This antibody is aimed at a LuxR C-terminal-related transcriptional regulator from *Cohnella ginsengisoli*; domains of this family typically bind DNA through a helix-turn-helix. The chain shown may be one domain of a longer protein.

Target sequence: MPSEPLTPREREVARRLVMGETNAQIGASLYMSEAAVKKHVNAMLSKYGLRNRTQLAARLLEKGAERLGH

The binder is an antibody Fv, with a heavy variable domain (HC) and a light variable domain (LC). Residues are numbered sequentially along each chain as shown, not by an antibody numbering scheme.

Starting design: VH: QVQLQQPGAELVKPGASVRLSCKASGYTFSYYIVYWVRQRPGQGLQSIGGILALFDVTNFNERFKTKATLTVDKSSSIAYLQLNSLTSEDSAVYYCTRTYAPAVGKYSDYWGQGTLVTVSA VL: DIQMTQTTSSLSASLGDRVTISCRASQDVYGQLNWYQQKPDGTVKLLIYYASNLYSGVSSRFSGSGSGTDYSLTIKNLEQEDIATYFCQQFHIPPGTFGGGTKLEIK

Computed backbone of the complex, before any changes:
């Protein structure tokens, strides 16, 4: 469980991250700098207590199935 | 058992549109990305793009962004590829594939048999 | 775009041989490199994912190796059923890019 809910911007980044998009691709898609994308990814890692992007992608897919499958 | 079912062939006229179907079974459709891959006669495989039904999110090969539209029908577990403004250069076999999104690399572990699209006057 | 090059477009070998098929990426793909087999009837199957992981149910005669920009697929003890075209695919940048393929024939 994350330590706090994802922000709307973090959820937008999460949708792209699970597709495997790079920070540059996510930035182009969401009109954000690559640095801003990285900041959101790091915030999500911190909220989930995870160490890397791979762990984050797996956790987001699992949680998405529980929360967004309605 | 995992299956991706595609119709065998489509014959279409230049300038028309076509919508190709990919019926998934044997797994939880929403957890996997459906990627579409084109193979023109005598040539290699070319990625078109993918759609993840759970989030209804797409990613495209830039070259296909205006040519192709990806959708899903979650309740029927069907993915669709629509191709617009067809020309003879769009004549190819179109495969749908299943891609597990998490963690250790992305890969297409199951493939449909492909739909042969023939664009001819 | 990341370009994937398989410089050998066709390869002829004998039953029981060991062959190696090469794949080069135009930039680092960080091990996100897959190998697929396409049979003459068009059927496509995954063999190797993430450079070196053998997919479930695939013969241990197949193996993958490499890193950075250079990758290879090795097939040992060639069998008749190995007649196919072999494609590499990078997936570091989705939706991924395929090599041009290497057609394997058994003489």
């Amino acid at each position: 469980m994350p330590s706090e809910p994802l922000t709307p911007r973090e959820r937008e980044v999460a949708r792209r991250l699970v597709m495997g998009e790079t920070n540059a691709q996510i930035g182009a898609s969401l009109y954000m700098s690559e640095a801003a994308v990285k900041k959101h990814v790091n915030a999500m890692l911190s909220k989930y207590g995870l160490r890397n992007r791979t762990q984050l992608a797996a956790r987001l897919l699992e949680k998405g199935a529980e929360r967004l499958g309605h | 058992q995992v299956q991706l079912q595609q119709p065998g062939a489509e014959l279409v006229k230049p300038g028309a549109s076509v919508r190709l179907s990919c019926k998934a079974s044997g797994y939880t459709f929403s957890y996997y990305i459906v990627y579409w891959v084109r193979q023109r006669p005598g040539q290699g495989l070319q990625s078109i793009g993918g759609i993840l039904a759970l989030f209804d999110v797409t990613n495209f090969n830039e070259r296909f962004k205006t040519k192709a539209t990806l959708t899903v029908d979650k309740s029927s577990s069907i993915a669709y590829l629509q191709l617009n403004s067809l020309t003879s250069e769009d004549s190819a076999v179109y495969y749908c594939t299943r891609t597990y999104a998490p963690a250790v690399g992305k890969y297409s572990d199951y493939w449909g048999q492909g739909t042969l699209v023939t664009v001819s006057a | 775009d990341i370009q994937m090059t398989q410089t050998t477009s066709s390869l002829s070998a004998s039953l029981g041989d060991r062959v190696t098929i090469s794949c080069r990426a135009s930039q680092d793909v960080y091990g996100q490199l897959n190998w697929y087999q396409q049979k003459p009837d068009g059927t496509v199957k995954l063999l190797i994912y993430y450079a070196s992981n053998l997919y479930s149910g695939v013969s241990s005669r197949f193996s993958g190796s490499g890193s950075g920009t250079d990758y290879s697929l090795t097939i040992k003890n060639l069998e008749q059923e190995d007649i196919a075209t072999y494609f590499c695919q990078q997936f570091h940048i989705p939706p991924g890019t395929f090599g041009g393929g290497t057609k394997l024939e058994i003489k």

Every effect described here rests on how a structure prediction model scores the interface; the structures are computed too, and nothing has been measured.

In the starting model, the heavy chain does most of the work. Its second loop, CDR-H2, lies over target helices: HC Phe55 covers target Arg15, Val18, Gly64 and Leu68, HC Leu54 rests against Gly64 and Ala65, and HC Leu52 and Val57 meet Met19. HC Ile33, from CDR-H1, also reaches Met19, and HC Tyr31 touches Ala65. From CDR-H3, HC Pro102 meets Ala58 and Leu61. The light chain contributes mainly through LC Pro94 in CDR-L3, beside the target loop at Gly20 and Glu21. The site is therefore largely greasy, with charged residues (Arg15, Arg16, Glu21) among the nonpolar ones.

## Candidate 1: HC p.Thr58Ser

HC p.Thr58Ser: a better binder, by prediction. It becomes the current lead. Position 58 is in CDR-H2, where the threonine's backbone hydrogen-bonds to target Arg16. Serine keeps that bond, so the listed contacts do not explain the gain. Serine is the smaller residue, and reduced bulk may be what helps.

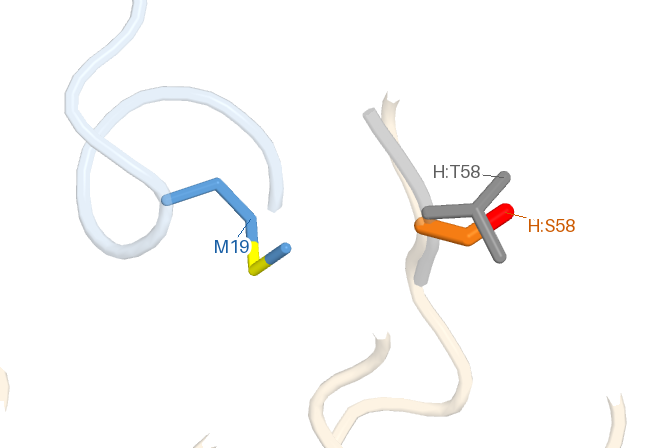
HC p.Thr58Ser, with the old side chain in gray, the new one in orange and target Met19 in blue. Dashes in these pictures mark polar contacts in a single prediction; a bond that most other predictions lack is treated as absent in the text.

## Candidate 2: HC p.Gly50Asn/LC p.Ile93Val

Our model suggests that HC p.Gly50Asn/LC p.Ile93Val strongly hinders recognition of the target. The current lead stays as it was. HC Gly50, in CDR-H2, only grazes target Met19, while LC Ile93, in CDR-L3, rests against Thr22. With both substitutions, neither new residue can be placed reliably, so there are no trustworthy new contacts to read. Asparagine brings a polar side chain to a spot where glycine has none, which may be the larger disturbance, but the pair is not separated here.

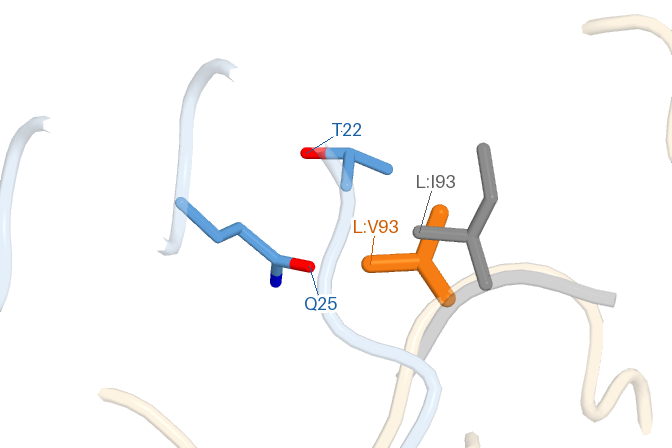
LC p.Ile93Val, shown with target Thr22 and Gln25.

## Candidate 3: HC p.Gly50Tyr/HC p.Lys106Leu

Here HC p.Gly50Tyr/HC p.Lys106Leu is examined. Binding to the target is predicted to be greatly diminished by it, and the current lead is kept. Glycine 50 again starts with no more than a glancing contact to Met19, and HC Lys106, in CDR-H3, lies against the same methionine. The model gives no dependable position for either replacement. Tyrosine is far larger than glycine, so crowding at position 50 is a plausible cause, though losing the lysine could also contribute.

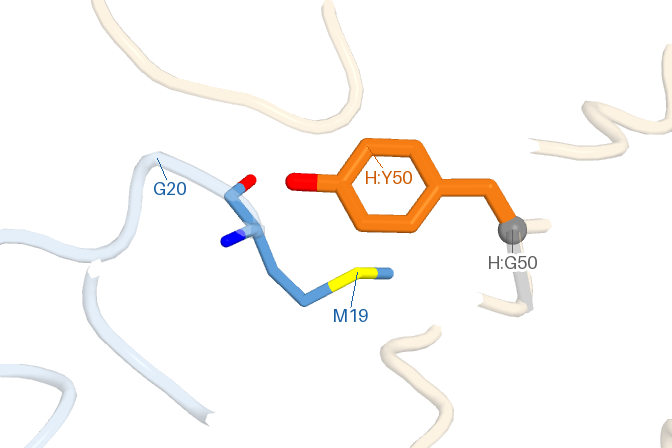
HC p.Gly50Tyr laid onto the earlier design's pose, with target Met19 and Gly20.

## Candidate 4: HC p.Ile51Leu/HC p.Phe55Val

With HC p.Ile51Leu/HC p.Phe55Val, the overall complex is predicted to be more loosely bound. The current lead does not change. Both positions are in CDR-H2. Residue 51 brushes Met19 before and after, so little changes there. At 55, phenylalanine covers Arg15, Val18, Gly64 and Leu68 and makes a backbone hydrogen bond to Arg15; valine retains contact only with Arg15 and Leu68, and the bond is gone. HC Asn59 also loses its hydrogen bond to Glu21. Valine is smaller and not aromatic, so it probably covers too little of this surface, although the two substitutions were made together.

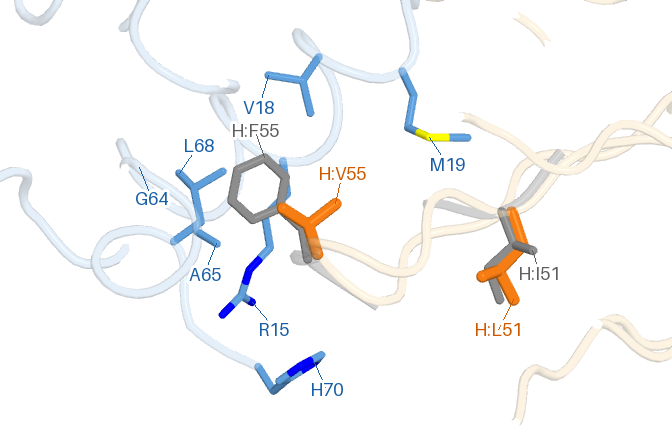
HC p.Phe55Val and HC p.Ile51Leu, with target residues including Arg15, Val18, Met19 and Leu68.

## Candidate 5: HC p.Lys106Arg/LC p.Pro94Val

The entry for HC p.Lys106Arg/LC p.Pro94Val lists its predicted effect on binding as null. The current lead carries on without it. In CDR-H3, lysine 106 lies against Met19, whereas arginine meets Gly20 instead. In CDR-L3, valine 94 keeps everything proline had: contact with Gly20 and Glu21, and a backbone hydrogen bond to Gln25. Elsewhere, HC Asn59 loses its contact with Met19 and its hydrogen bond to Glu21, and LC Ile93 loses Thr22. Both swaps preserve the general character of the side chain, positive at 106 and compact and nonpolar at 94, which may be why the result holds level.

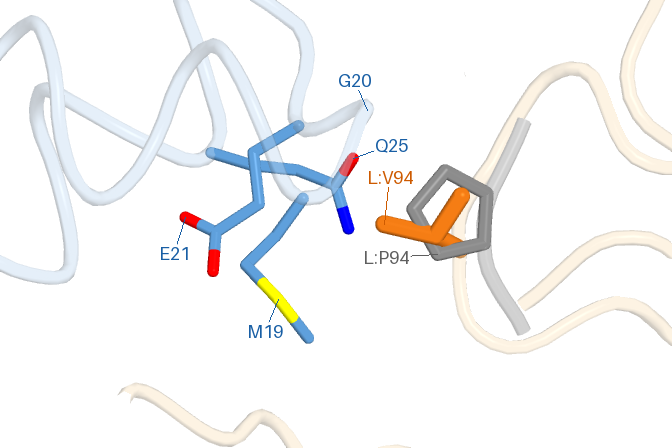
LC p.Pro94Val, with target Met19, Gly20, Glu21 and Gln25.

## Candidate 6: LC p.Pro94Arg

LC p.Pro94Arg: a much worse binder, by prediction. The current lead is retained. This substitution stands alone, so the outcome belongs to it. Proline 94 sits against Gly20 and Glu21 and bonds through its backbone to Gln25; arginine finds no reliable placement. Its positive charge might seem a good match for Glu21, but that attraction evidently does not rescue the model. A long, charged side chain is probably too much for a place that accepts a compact nonpolar one.

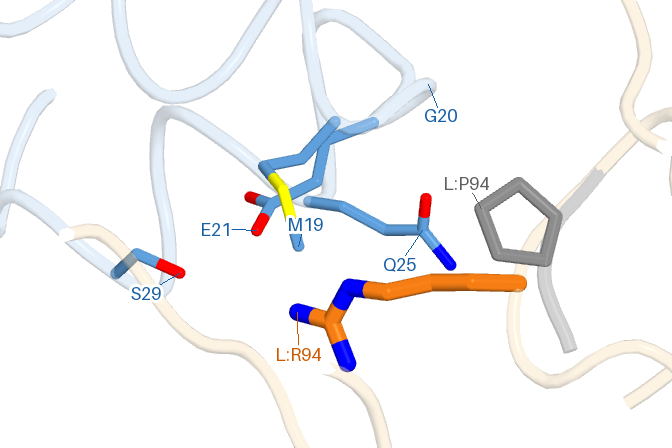
LC p.Pro94Arg, with target residues including Gly20, Glu21 and Gln25.

## Candidate 7: HC p.Gly50Tyr/HC p.Ser58Arg

Our model suggests that HC p.Gly50Tyr/HC p.Ser58Arg hinders recognition of the target by a wide margin. The current lead keeps both original residues. Glycine 50 grazes Met19, and serine 58 holds its backbone hydrogen bond to Arg16. Neither replacement settles into a position that can be trusted. Two large side chains enter where small ones sat, so excess bulk is the likely problem; arginine 58 would also bring a positive charge near target Arg16. How much each contributes cannot be told.

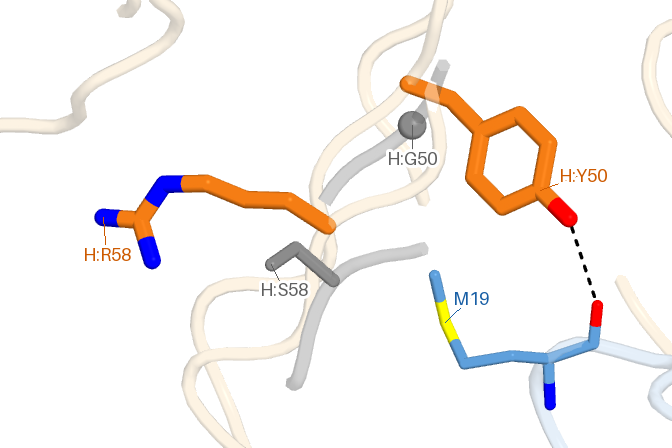
HC p.Ser58Arg and HC p.Gly50Tyr, with target Met19.

## Candidate 8: HC p.Val104Pro/LC p.Pro94Val

Here HC p.Val104Pro/LC p.Pro94Val is examined. Binding to the target is predicted to be enhanced by it, and this pair joins the current lead. In CDR-H3, valine 104 only skims Thr54, while proline makes a fuller contact with it. LC valine 94 again reproduces proline's contacts. HC Pro102 gains Leu61 and LC Ile93 gains Gln25, but HC Asn59 loses Met19 and its hydrogen bond to Glu21, and HC Asp56 loses a backbone hydrogen bond to Arg15. The added nonpolar contact may outweigh those losses, though the pair cannot be split.

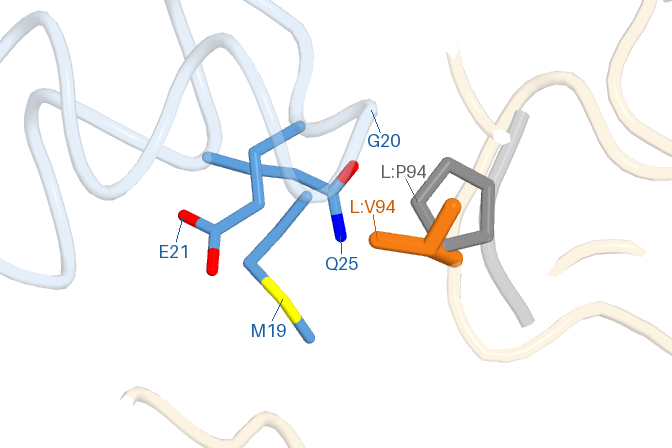
LC p.Pro94Val, with target Met19, Gly20, Glu21 and Gln25.

## Candidate 9: LC p.His92Tyr/LC p.Ile93Leu

With LC p.His92Tyr/LC p.Ile93Leu, the overall complex is predicted to be just as tightly bound. The current lead remains. Both residues are in CDR-L3. Histidine 92 lightly touches Gly20, Thr22 and Gln25; tyrosine makes one firmer contact, with Thr22. Leucine 93 keeps isoleucine's contact with Gln25, as might be expected of two nonpolar side chains of equal size. HC Leu54 gains Gly64 and the side chain of HC Lys106 gains a hydrogen bond to the backbone of Gly20, while LC Val94 loses Glu21. Gains and losses roughly balance.

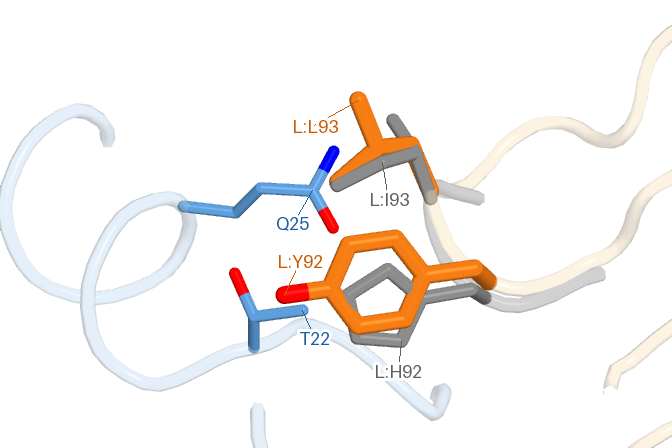
LC p.His92Tyr and LC p.Ile93Leu, with target Thr22 and Gln25.

## Candidate 10: LC p.His92Tyr

The entry for LC p.His92Tyr lists its predicted effect on binding as null. The current lead is unchanged. Tested alone, tyrosine again trades histidine's light touches for a firmer contact with Thr22. Exchanging one aromatic residue for another seems to be tolerated here without being enough to improve the prediction.

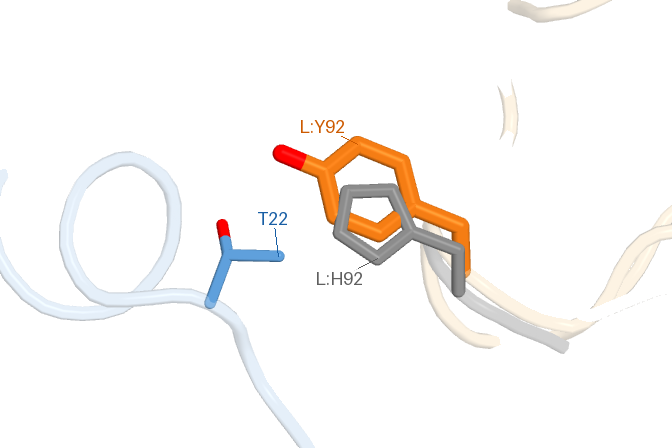
LC p.His92Tyr, with target Thr22.

## Candidate 11: HC p.Ser30Ala/HC p.Tyr31Leu/LC p.His92Tyr

HC p.Ser30Ala/HC p.Tyr31Leu/LC p.His92Tyr: a better binder, by prediction. All three substitutions enter the current lead. In CDR-H1, serine 30 has no steady contact, and alanine merely brushes Leu68. Tyrosine 31 skims Leu61, whereas leucine sits firmly against Leu61 and Ala65. HC Leu54 also gains Gly64 and Leu68, while HC Phe55 gives up Leu68. Because LC p.His92Tyr does nothing on its own against this same lead, the gain appears to need the CDR-H1 changes. Nonpolar leucine suits its nonpolar neighbors, a likely contribution, though positions 30 and 31 are not separated.

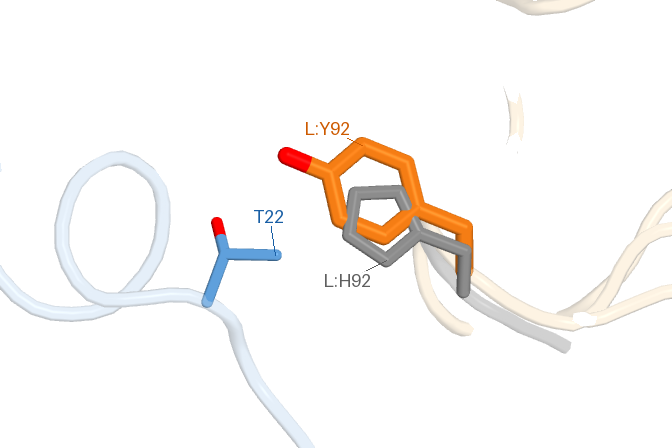
LC p.His92Tyr, with target Thr22.

## Candidate 12: HC p.Pro104Tyr

Our model suggests that HC p.Pro104Tyr does not affect recognition of the target. The current lead keeps proline. In CDR-H3, proline 104 rests on Thr54, and tyrosine only skims it. In exchange, HC Tyr100 gains contact with Leu61, which may offset the weaker touch. The larger aromatic side chain is tolerated but earns nothing extra.

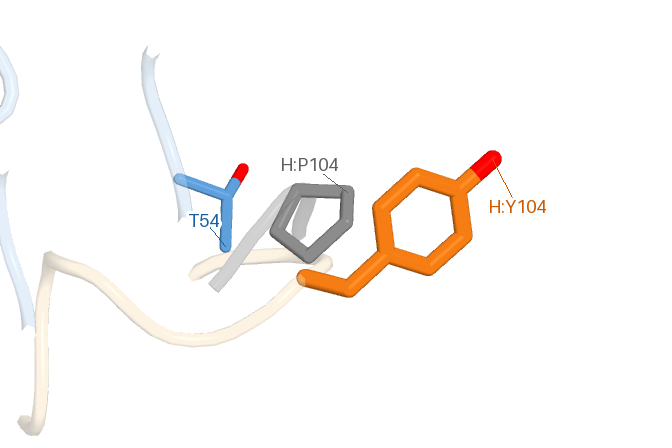
HC p.Pro104Tyr, with target Thr54.

## Candidate 13: HC p.Phe55Leu/LC p.Val94Pro

Here HC p.Phe55Leu/LC p.Val94Pro is examined. Binding to the target is predicted to be greatly diminished by it, so the current lead stands. Phenylalanine 55 covers Arg15, Val18 and Gly64 and makes a backbone hydrogen bond to Arg15. Leucine keeps only the contact with Arg15. Proline 94 retains valine's contacts, and HC Pro102 gains Ala58. The visible losses are all at 55, where leucine, like valine before it, lacks the broad aromatic ring. That points to position 55 without proving it, since the light-chain change came along.

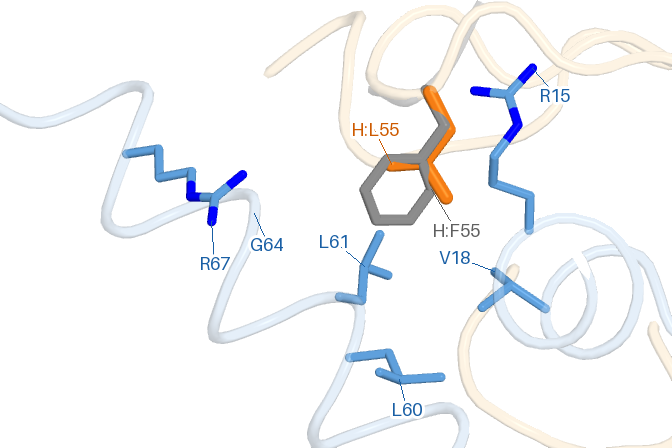
HC p.Phe55Leu, with target residues including Arg15, Val18, Leu61 and Gly64.

## Candidate 14: HC p.Ile33Leu/HC p.Ala103Leu

With HC p.Ile33Leu/HC p.Ala103Leu, the overall complex is predicted to be more loosely bound. The current lead is not altered. In CDR-H1, leucine 33 keeps isoleucine's contact with Met19. In CDR-H3, alanine 103 barely reaches Thr54, and leucine makes a fuller contact. Nothing in these contacts accounts for the decline. It is a useful caution: an added contact does not guarantee a better prediction.

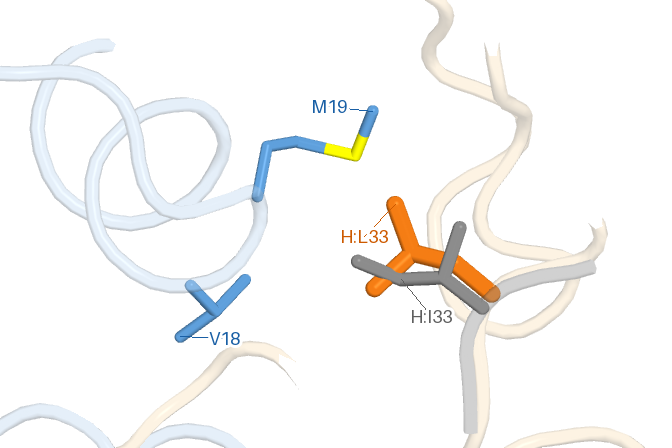
HC p.Ile33Leu, with target Val18 and Met19.

## Candidate 15: HC p.Pro102Gly/LC p.Phe91Met

The entry for HC p.Pro102Gly/LC p.Phe91Met lists its predicted effect on binding as favorable. Both substitutions pass into the current lead. In CDR-H3, proline 102 lies against Ala57 and Leu61, while glycine, with no side chain, only brushes Ala58 and Leu61. Its neighbors HC Tyr100 and Ala101 now contact Leu61, and HC Asn59 gains a hydrogen bond to Glu21; HC Leu52 loses Met19. LC residue 91 has no steady target contact either way. Removing proline's bulk may let the neighbors approach, but the share owed to LC p.Phe91Met is unknown.

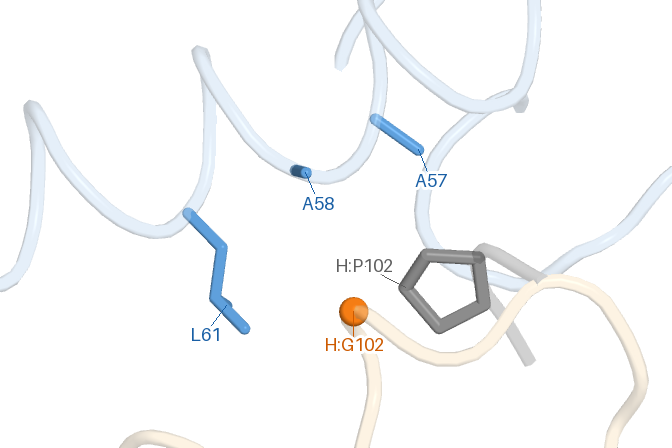
HC p.Pro102Gly, with target Ala57, Ala58 and Leu61.

## Candidate 16: HC p.Val34Thr/HC p.Gly105His/LC p.Ile93Leu

HC p.Val34Thr/HC p.Gly105His/LC p.Ile93Leu: no change in binding, by prediction. The current lead is left alone. HC positions 34 (CDR-H1) and 105 (CDR-H3) have no steady target contact before or after, and LC leucine 93 keeps the contact with Gln25. The side chain of HC Lys106 loses a hydrogen bond to the backbone of Val18, yet the prediction holds level. Changes away from the target surface would be expected to matter little, which fits.

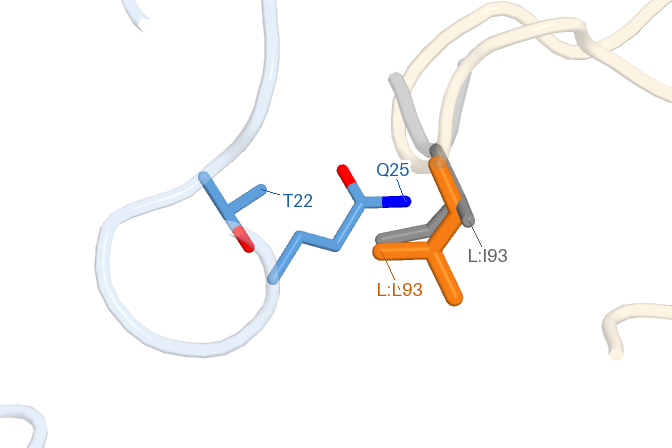
LC p.Ile93Leu, with target Thr22 and Gln25.

## The final design

The best design overall is the lead established by Candidate 15. It carries HC p.Ser30Ala/p.Tyr31Leu/p.Thr58Ser/p.Pro102Gly/p.Val104Pro and LC p.Phe91Met/p.His92Tyr/p.Pro94Val, and is predicted to bind far better than the starting design.

Final design: VH: QVQLQQPGAELVKPGASVRLSCKASGYTFALYIVYWVRQRPGQGLQSIGGILALFDVSNFNERFKTKATLTVDKSSSIAYLQLNSLTSEDSAVYYCTRTYAGAPGKYSDYWGQGTLVTVSA VL: DIQMTQTTSSLSASLGDRVTISCRASQDVYGQLNWYQQKPDGTVKLLIYYASNLYSGVSSRFSGSGSGTDYSLTIKNLEQEDIATYFCQQMYIVPGTFGGGTKLEIK

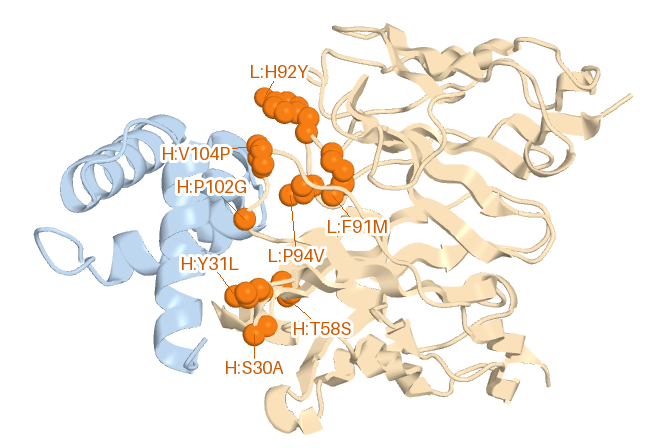
The whole final complex, with the target in pale blue, the binder in pale orange and the side chains that differ from the start as orange spheres.

## What this target wants from a binder

The predictions favor a nonpolar heavy-chain surface against the target helices. HC Leu31, Leu54, Tyr100 and Ala101 gather around Leu61, with Leu31 also meeting Ala65 and Leu54 meeting Gly64 and Leu68. HC Ile33 reaches Met19. Position 55 appears to want phenylalanine: valine and leucine both lose contacts and fare worse, though each was tested with a partner.

Small residues are favored at HC 50 and 58. Every larger replacement at 50 accompanies a steep predicted loss, as does arginine at 58, but always in combination. Serine at 58 is the clearer lesson, since it helps alone. Glycine at HC 102 looks useful, with its credit shared; at HC 104, proline and tyrosine score alike.

Beside the loop at Gly20, Glu21 and Thr22, the light chain needs a compact nonpolar residue at 94. Proline and valine keep the same contacts there, while arginine is strongly disfavored. Tyrosine at 92 is acceptable, and isoleucine or leucine serves at 93.

Finally, contacts are a guide, not a tally. The hydrogen bond from HC Asn59 to Glu21 disappears in one improved candidate and returns in another, so it is best treated as helpful at most.